# Reshaping a nanobody against a bacterial CoA-binding domain

The nanobody covered a largely helical surface of a bacterial CoA-binding domain-containing protein, where exposed hydrophobic side chains lay among charged ones, along with the target's C-terminal tail. All structures and outcomes described here came from computational prediction and may not reflect real binding.

Target: MDLKEIMQYDNFVVAGDTLNEEKYAYKIKHELIDNGYKVYSVGKELKSLNDIEEEVDILDLCINPPAGLKLLKENKKKFKGVIIQPGAGSEEITKFLDENNYNYMDGCLLVGIRLYPKNVTKMYKK

Starting nanobody: QVKLEESGGGLVQAGRSLRLSCAASEHNKDILIMGWFRQAPGKERESVAVILVPFDYPSYADSVKGRFTISRDNAKKTLYLQMNSLKPEDTAVYYCAAFKGGRGSYSSWGQGTQVTVSS

Backbone model:
């Protein structure tokens, strides 16, 4: 699974501190919203992935690895893929994802937004 | 706004290499993404390579993976694109861009530098 595939989906879950404007989870949430994606926030807003009643596509792990692993172990939602932001991964997380047949990658959604934008003209205009 | 100035473009034969440079006017801690983009005549501008600045983490378009390398020299405030194994389809005006991330993000763009690859 790569960024090109991930950016084709519309329904994202950002796991992390989406309330502090200095945190990457906040920046990712708002850039996704501003670029036409639907976002659910887990960590500081919703407490569990299972609190989301709607359909989800991509889980973005943007939270410390022990907290991210806990969310994954408690999860009952079916994700199409997981993206692990820089600093959010661990061997325990990748082992869990492999054992449970998840599609996943290490990467950054801020990069995906620019590399594979929904609106090329708007994103790349001067 | 940060000002960006590209250099290093030119005419080269297919299979050869070029290195593009992008000088930034200042350090700007709010810039999260920098990148190289290109536009061929009659086509929309497309991404070539981007870098997540705080982590020095590069990503590439499929068409250039394994041939192009993006890098930074923070001390010189310069972004680079090493272009190896050039093909005629790489012919384009190449633009450097810097992006402020988060809510209310914006971009700064250079003037562009022409790269022409002859067969």
């Amino acid at each position: 699974m790569d960024l090109k595939e991930i950016m084709q989906y519309d329904n994202f879950v950002v796991a992390g501190d989406t309330l502090n404007e200095e945190k990457y989870a906040y920046k990712i949430k708002h850039e996704l919203i501003d670029n036409g994606y639907k976002v659910y926030s887990v960590g500081k807003e919703l407490k569990s992935l299972n609190d989301i009643e709607e359909e989800v596509d991509i889980l973005d792990l943007c939270i410390n690895p022990p907290a991210g692993l806990k969310l994954l172990k408690e999860n009952k939602k079916k994700f199409k893929g997981v993206i692990i932001q820089p600093g959010a991964g661990s061997e325990e997380i990748t082992k869990f994802l492999d054992e449970n047949n998840y599609n996943y990658m290490d990467g950054c959604l801020l990069v995906g937004i620019r590399l594979y934008p929904k609106n090329v003209t708007k994103m790349y205009k001067k | 706004q940060v000002k960006l100035e590209e250099s290093g473009g030119g005419l080269v034969q297919a299979g050869r290499s070029l290195r593009l440079s992008c000088a930034a006017s200042e350090h700007n801690k709010d810039i999260l993404i920098m990148g190289w983009f290109r536009q061929a005549p009659g086509k929309e501008r497309e991404s070539v390579a981007v870098i997540l600045v705080p982590f020095d983490y590069p990503s590439y378009a499929d068409s250039v993976k394994g041939r192009f390398t993006i890098s930074r020299d923070n001390a010189k405030k310069t972004l680079y694109l090493q272009m190896n194994s050039l093909k005629p389809e790489d012919t384009a005006v190449y633009y450097c861009a810097a992006f402020k991330g988060g809510r209310g993000s914006y971009s700064s763009w250079g003037q562009g530098t022409q790269v022409t690859v002859s067969s």

Numbering is sequential along each chain and follows no antibody scheme. At the outset, the binder's CDR1 and CDR2 lay against the target's L110, V111 and their neighbours, CDR3 reached across to target H30 and E31, and the framework met target L115 and Y124.

## 1. F55→N + G101→F + G102→R

The complex with this candidate was predicted to be tighter than the starting one. In CDR3, glycine 101 had only grazed the target, whereas phenylalanine lay against target K27, E31, L110 and R114 and made a backbone hydrogen bond to K27. Covering the aliphatic stems of these side chains plausibly helped, though no replacement was tested alone. Binder N55 gave up CDR2's packing on target Y24 and most of that on P86, while R102 lost the glycine's backbone bond to target E31. All three replacements were carried forward as the current lead.

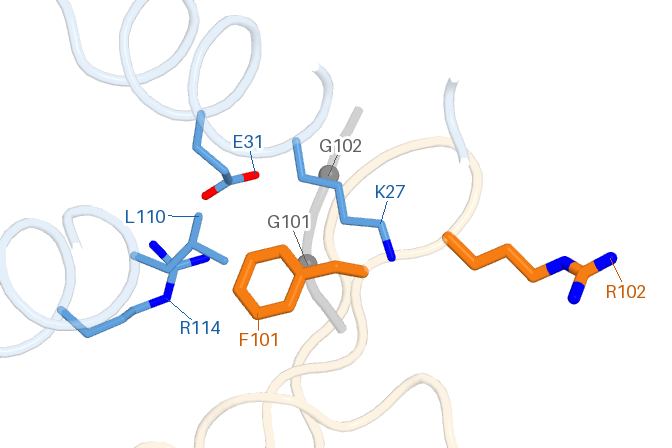
G101→F and G102→R beside target K27, E31, L110 and R114, with old side chains gray, new ones orange and target residues blue. In every panel, a dashed line is a polar contact in that particular model; only those that persist from model to model count as bonds in the text.

## 2. I33→H

This variant showed sharply reduced predicted binding. The CDR1 isoleucine had rested on target L110 and V111, and with histidine no reliable pose emerged. A flat, polar ring was probably a poor substitute on this hydrophobic patch.

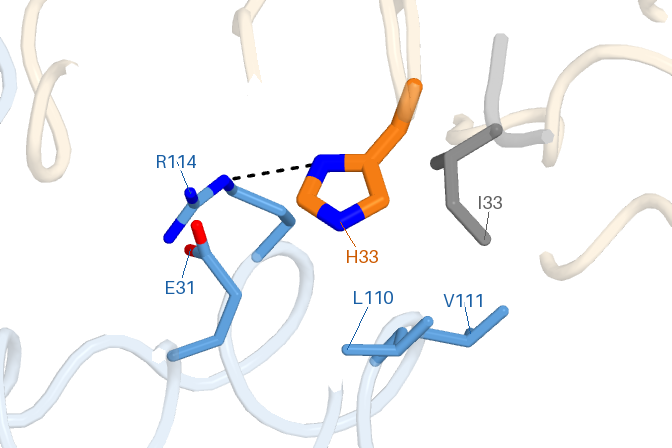
I33→H with target E31, L110, V111 and R114.

## 3. P58→A

By the model's reckoning, this candidate was a stronger binder than the current lead, and the replacement was kept. Neither residue at this CDR2 position held a steady target contact. However, binder L32 moved from target Y24 onto E31 and L110, and binder L52 left target C108 and V111 for Y24. Removing proline's backbone constraint may have let the loops settle differently.

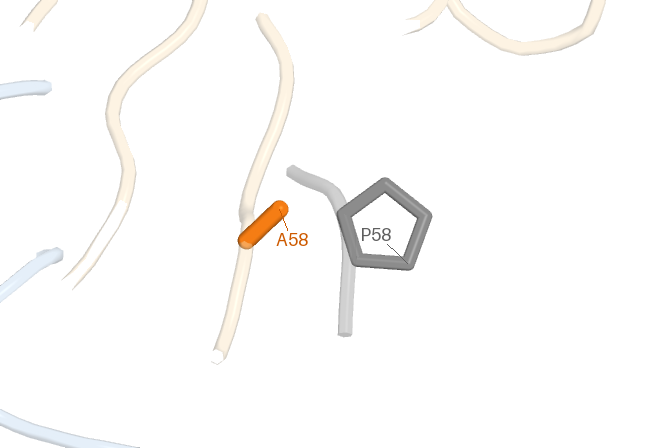
P58→A, with no target residue close enough to be drawn.

## 4. D56→G + K100→Y + S107→G

Together, these replacements improved the predicted affinity, and all joined the current lead. Serine 107 in CDR3 had only brushed the target's tail, but glycine formed a backbone-to-backbone hydrogen bond with target M123. Binder position 56 still had no steady contact, and 100 still just skimmed target E31. Elsewhere, binder E44 gained a hydrogen bond to target T121, and binder R102 engaged target H30 and E31. The gain could not be assigned to any one replacement.

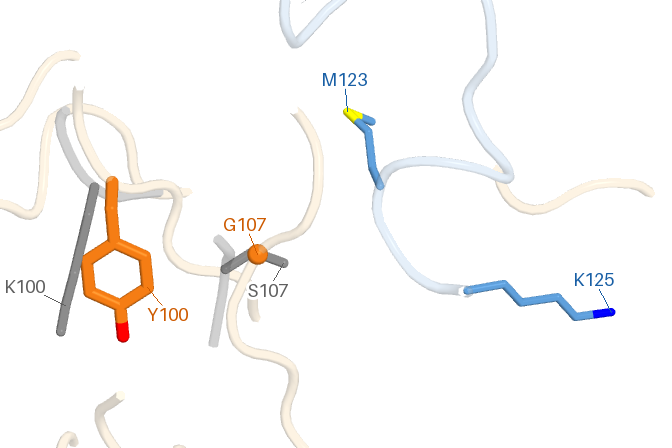
S107→G and K100→Y, with target M123 and K125.

## 5. Y106→W

In this model, the replacement appeared to leave the binder far worse at binding. The CDR3 tyrosine had packed along target Y124, K125 and K126, and the tryptophan variant could not be placed with confidence. Aromatic character alone was evidently insufficient, perhaps because the larger ring did not fit against the tail.

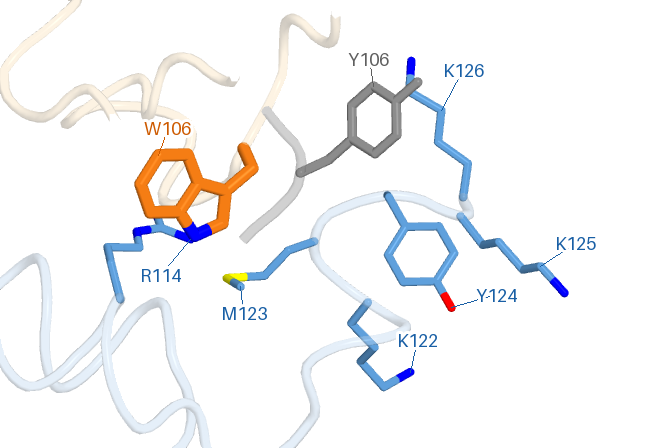
Y106→W laid onto the earlier design's pose, with target R114 and K122 through K126.

## 6. L52→W + S105→V + Y106→E

The modelled complex was much weaker than that of the current lead, and the pose shifted. In CDR2, W52 retained leucine's contacts with target Y24 and L110 and added C108. In CDR3, valine lost serine 105's hydrogen bonds to target D34, N35 and R114, and E106 only grazed target K125. The loss of both a hydrogen-bonding hydroxyl and a packing ring may have loosened this loop.

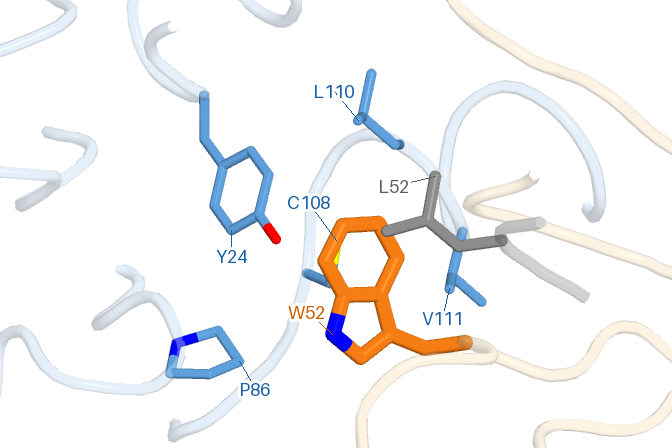
L52→W with target Y24, P86, C108, L110 and V111.

## 7. F101→Y

This variant showed essentially unchanged predicted binding and was not adopted. Phenylalanine had by now been lying on target Y26, K27, H30 and E31, and tyrosine kept only K27 and E31. The site seemed to accept either ring, with no benefit from the hydroxyl.

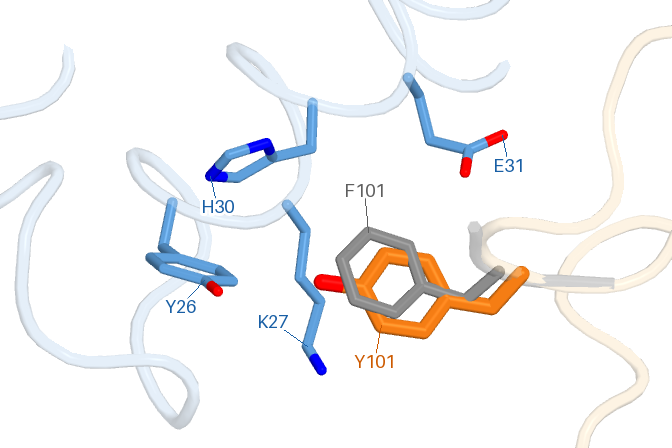
F101→Y with target Y26, K27, H30 and E31.

## 8. Y100→E + R102→A + G104→L

The model rated this candidate a far weaker binder than the current lead. Alanine lost R102's hydrogen bonds to target Y26 and E31 and its packing on H30. E100 made no steady contact, and put a negative charge where tyrosine had skimmed the acidic target E31. L104 kept glycine's backbone bond to target R114 and added packing on E31, but the pose moved. Lost contacts, repulsion and crowding in CDR3 could each have contributed.

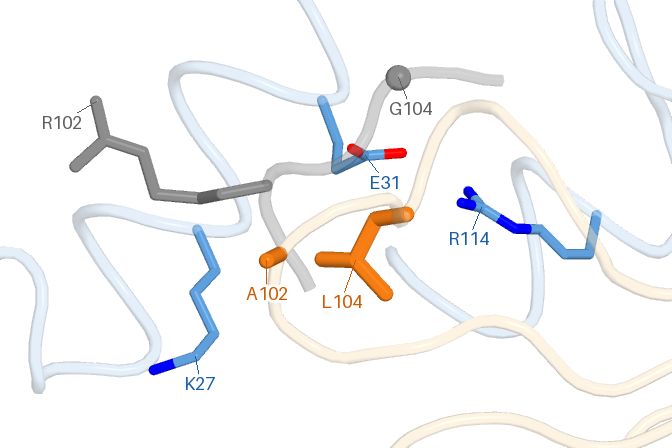
G104→L and R102→A with target K27, E31 and R114, the old binder laid onto the new pose.

## 9. L52→W + F99→V + G104→D

These replacements severely compromised the predicted affinity, leaving no dependable pose. Binder L52 had packed on target Y24 and L110, F99 on target R114 and M123, and G104 had bonded through its backbone to R114. Altered packing or lost glycine flexibility might have been responsible, but the effects could not be separated.

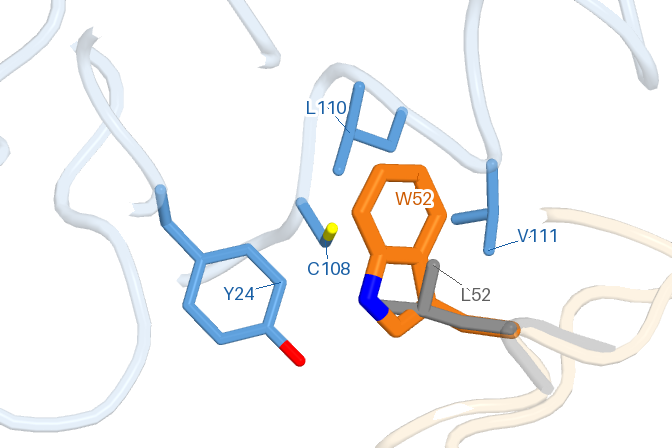
L52→W laid onto the earlier design's pose, with target Y24, C108, L110 and V111.

## 10. L52→W + Y106→H + G107→F

This combination appeared to leave the modelled binder much worse at binding. W52 again added target C108 to its contacts. H106 lost tyrosine's hold on the tail, and F107 packed on target K125 and K126 in place of glycine's backbone bond to M123. A ring one position along apparently could not rescue the candidate.

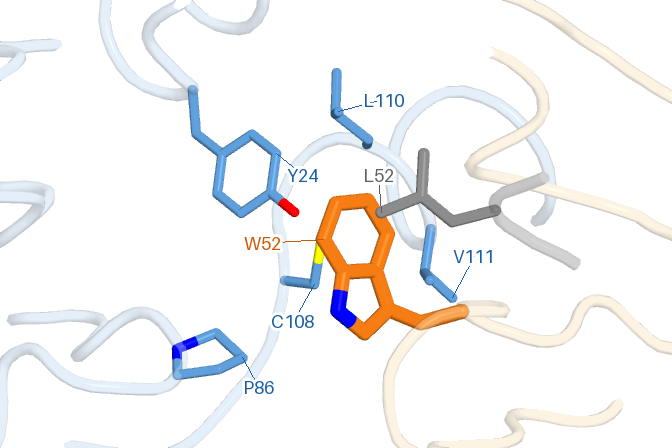
L52→W among target Y24, P86, C108, L110 and V111.

## 11. L52→P

The complex with this variant was predicted to be far less tight than with the current lead. Proline touched target C108 and V111 instead of Y24 and L110, and binder Y57 slid off C108 and V111. A new salt bridge between binder D62 and target K4 did not compensate. Proline's short reach and constrained backbone probably disturbed the seating of CDR2.

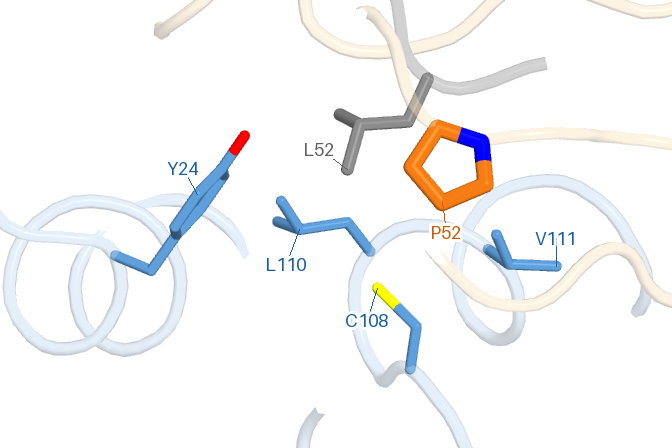
L52→P with target Y24, C108, L110 and V111.

## 12. L32→I + Y57→K + F99→K

This candidate showed greatly reduced computed binding and had no trustworthy pose. Binder L32 had lain on target E31 and L110, Y57 on target P86, C108 and V111, and F99 on target R114 and M123. Lysines facing a nonpolar patch and an arginine were plausible liabilities, although neither was tested alone.

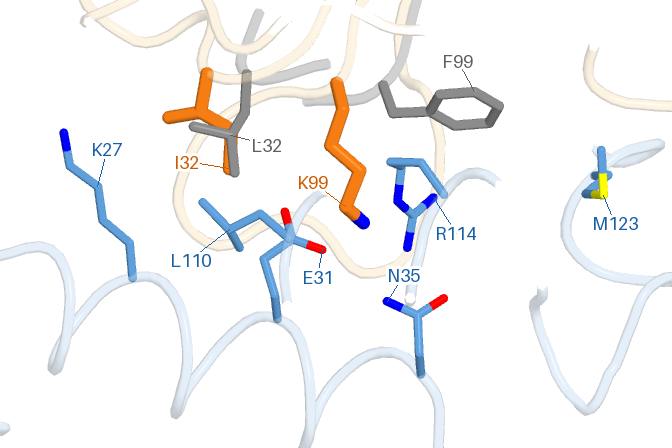
F99→K and L32→I with target K27, E31, N35, L110, R114 and M123.

## 13. V50→Y

In the model's estimation, this variant was a weaker binder than the current lead. The CDR2 valine had nestled against target V111, R114 and L115. Tyrosine kept V111, packed on C108 and hydrogen-bonded to its backbone, but the pose shifted and binder I33 left target R114. The ring seemed too large to fit without displacing the binder.

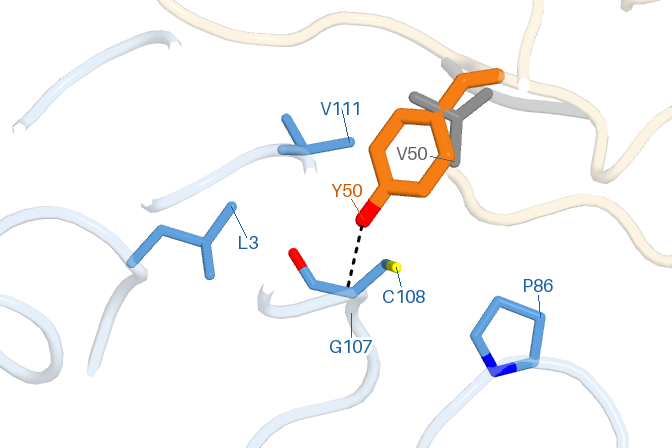
V50→Y with target L3, P86, G107, C108 and V111, the old binder laid onto the new pose.

## 14. F99→I

Introduced alone, this replacement cut the predicted affinity sharply. Isoleucine kept the contact with target R114 but lost M123, and framework S47 lost its hydrogen bond to the backbone of target L115. A shorter, branched side chain probably could not span the helix and tail as phenylalanine had.

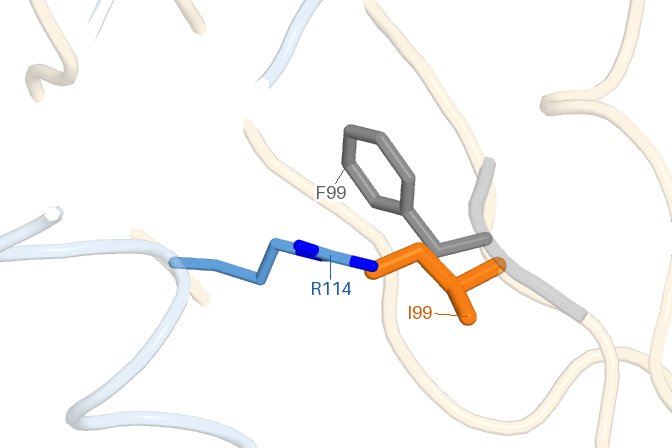
F99→I with target R114, the old binder laid onto the new pose.

## 15. I33→T + S59→Y + Y106→S

In this model, the candidate appeared worse at binding than the current lead. In CDR2, Y59 extended serine's contact with target V111 to L3 and M105. However, T33 lost isoleucine's packing on target V111 and R114, and S106 only brushed the tail. These losses presumably outweighed anything the new ring offered.

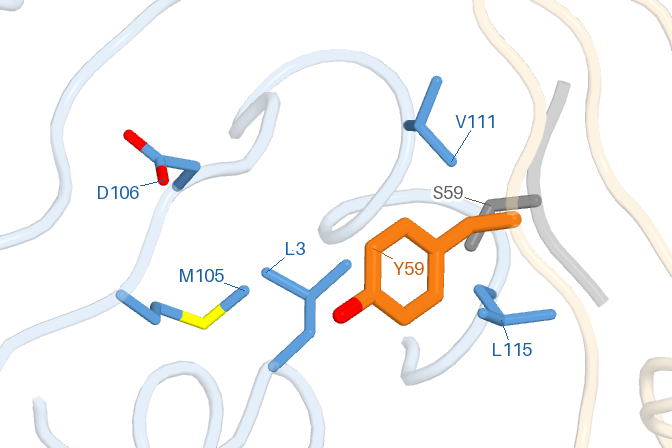
S59→Y with target L3, M105, D106, V111 and L115.

## 16. F99→Y

The predicted complex was far weaker than that of the current lead. Tyrosine stayed on target R114 and hydrogen-bonded to E31, but lost M123. The bonds from binder S47 to target L115 and from binder G104 to target R114 also disappeared. As with isoleucine, the result suggested that a nonpolar ring touching both R114 and M123 suited this site best.

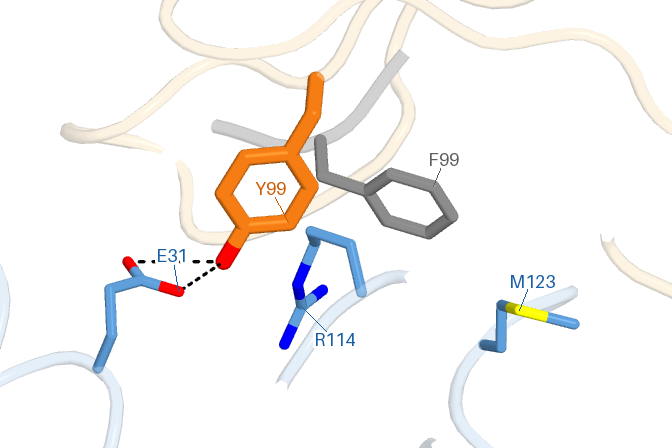
F99→Y with target E31, R114 and M123.

## 17. G107→A

This variant showed about the same predicted binding, and glycine was retained. Alanine lost the backbone bond to target M123, and the bond between binder E44 and target T121 went too, so neither seemed essential. New contacts from framework F37 and S47 to target Y124 may have compensated.

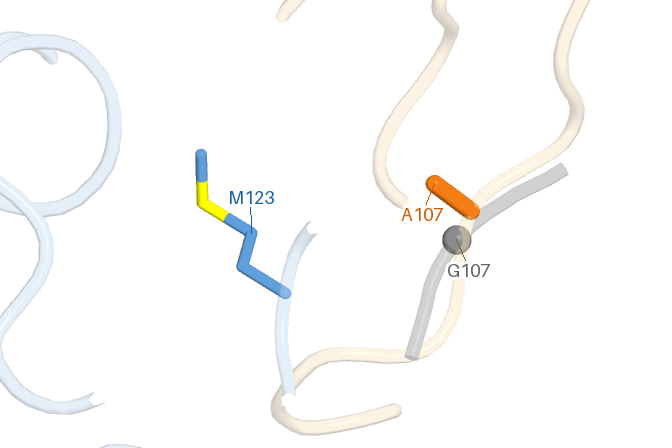
G107→A with target M123.

## 18. V50→Y + Y57→R + Y106→K

By the model's reckoning, this candidate was a much weaker binder than the current lead. Y50 again reached target C108, and again the pose shifted. R57 touched target P86 and G87 but gave up C108 and V111, while K106 lost the tail contacts. Replacing both packing rings with positive charges, one near the tail's lysines, probably added to the cost of Y50.

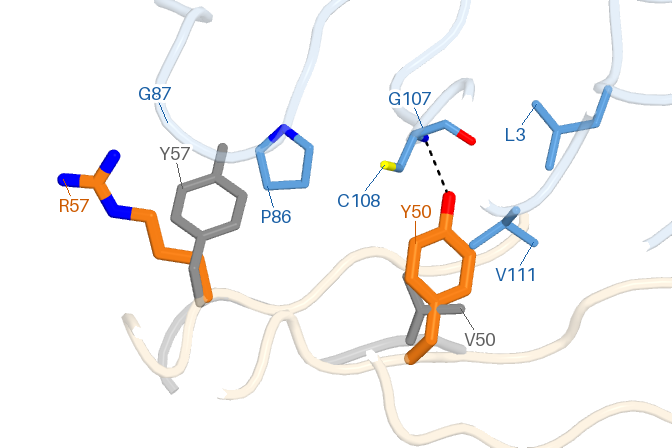
V50→Y and Y57→R with target L3, P86, G87, G107, C108 and V111, the old binder laid onto the new pose.

## What the target wanted

The best design was candidate 4, carrying F55→N + D56→G + P58→A + K100→Y + G101→F + G102→R + S107→G. It was predicted to bind far better than the starting nanobody, with a confidently modelled interface.

Final nanobody: QVKLEESGGGLVQAGRSLRLSCAASEHNKDILIMGWFRQAPGKERESVAVILVPNGYASYADSVKGRFTISRDNAKKTLYLQMNSLKPEDTAVYYCAAFYFRRGSYGSWGQGTQVTVSS

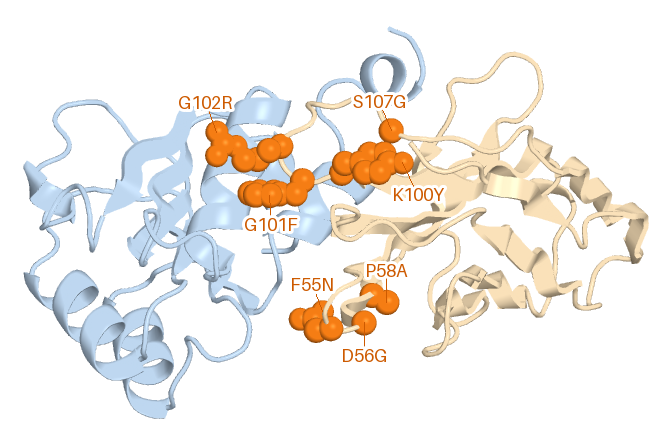
The final complex, with the target pale blue, the binder pale orange and side chains that differ from the start as orange spheres.

The predictions favored aliphatic side chains at binder I33, V50 and L52, over target Y24 and the helix bearing L110, V111, R114 and L115. In CDR3 they specifically favored phenylalanine at 99, between target R114 and M123, and tyrosine at 106, along the tail. Either ring suited binder position 101 against target K27 and E31, and either glycine or alanine suited 107. The ring of binder Y57 and the hydrogen bonds of R102 and S105 also looked worth keeping, though they were only replaced in combinations. Away from direct contact, alanine was preferred to proline at binder position 58.

The predictions disfavored polar residues at binder position 33, bulk at 50, proline at 52 and even conservative replacements at 99 or 106. Tryptophan at 52 and positive charges at 57 appeared only in losing combinations. New contacts repeatedly failed to improve predicted binding when the existing packing was disturbed.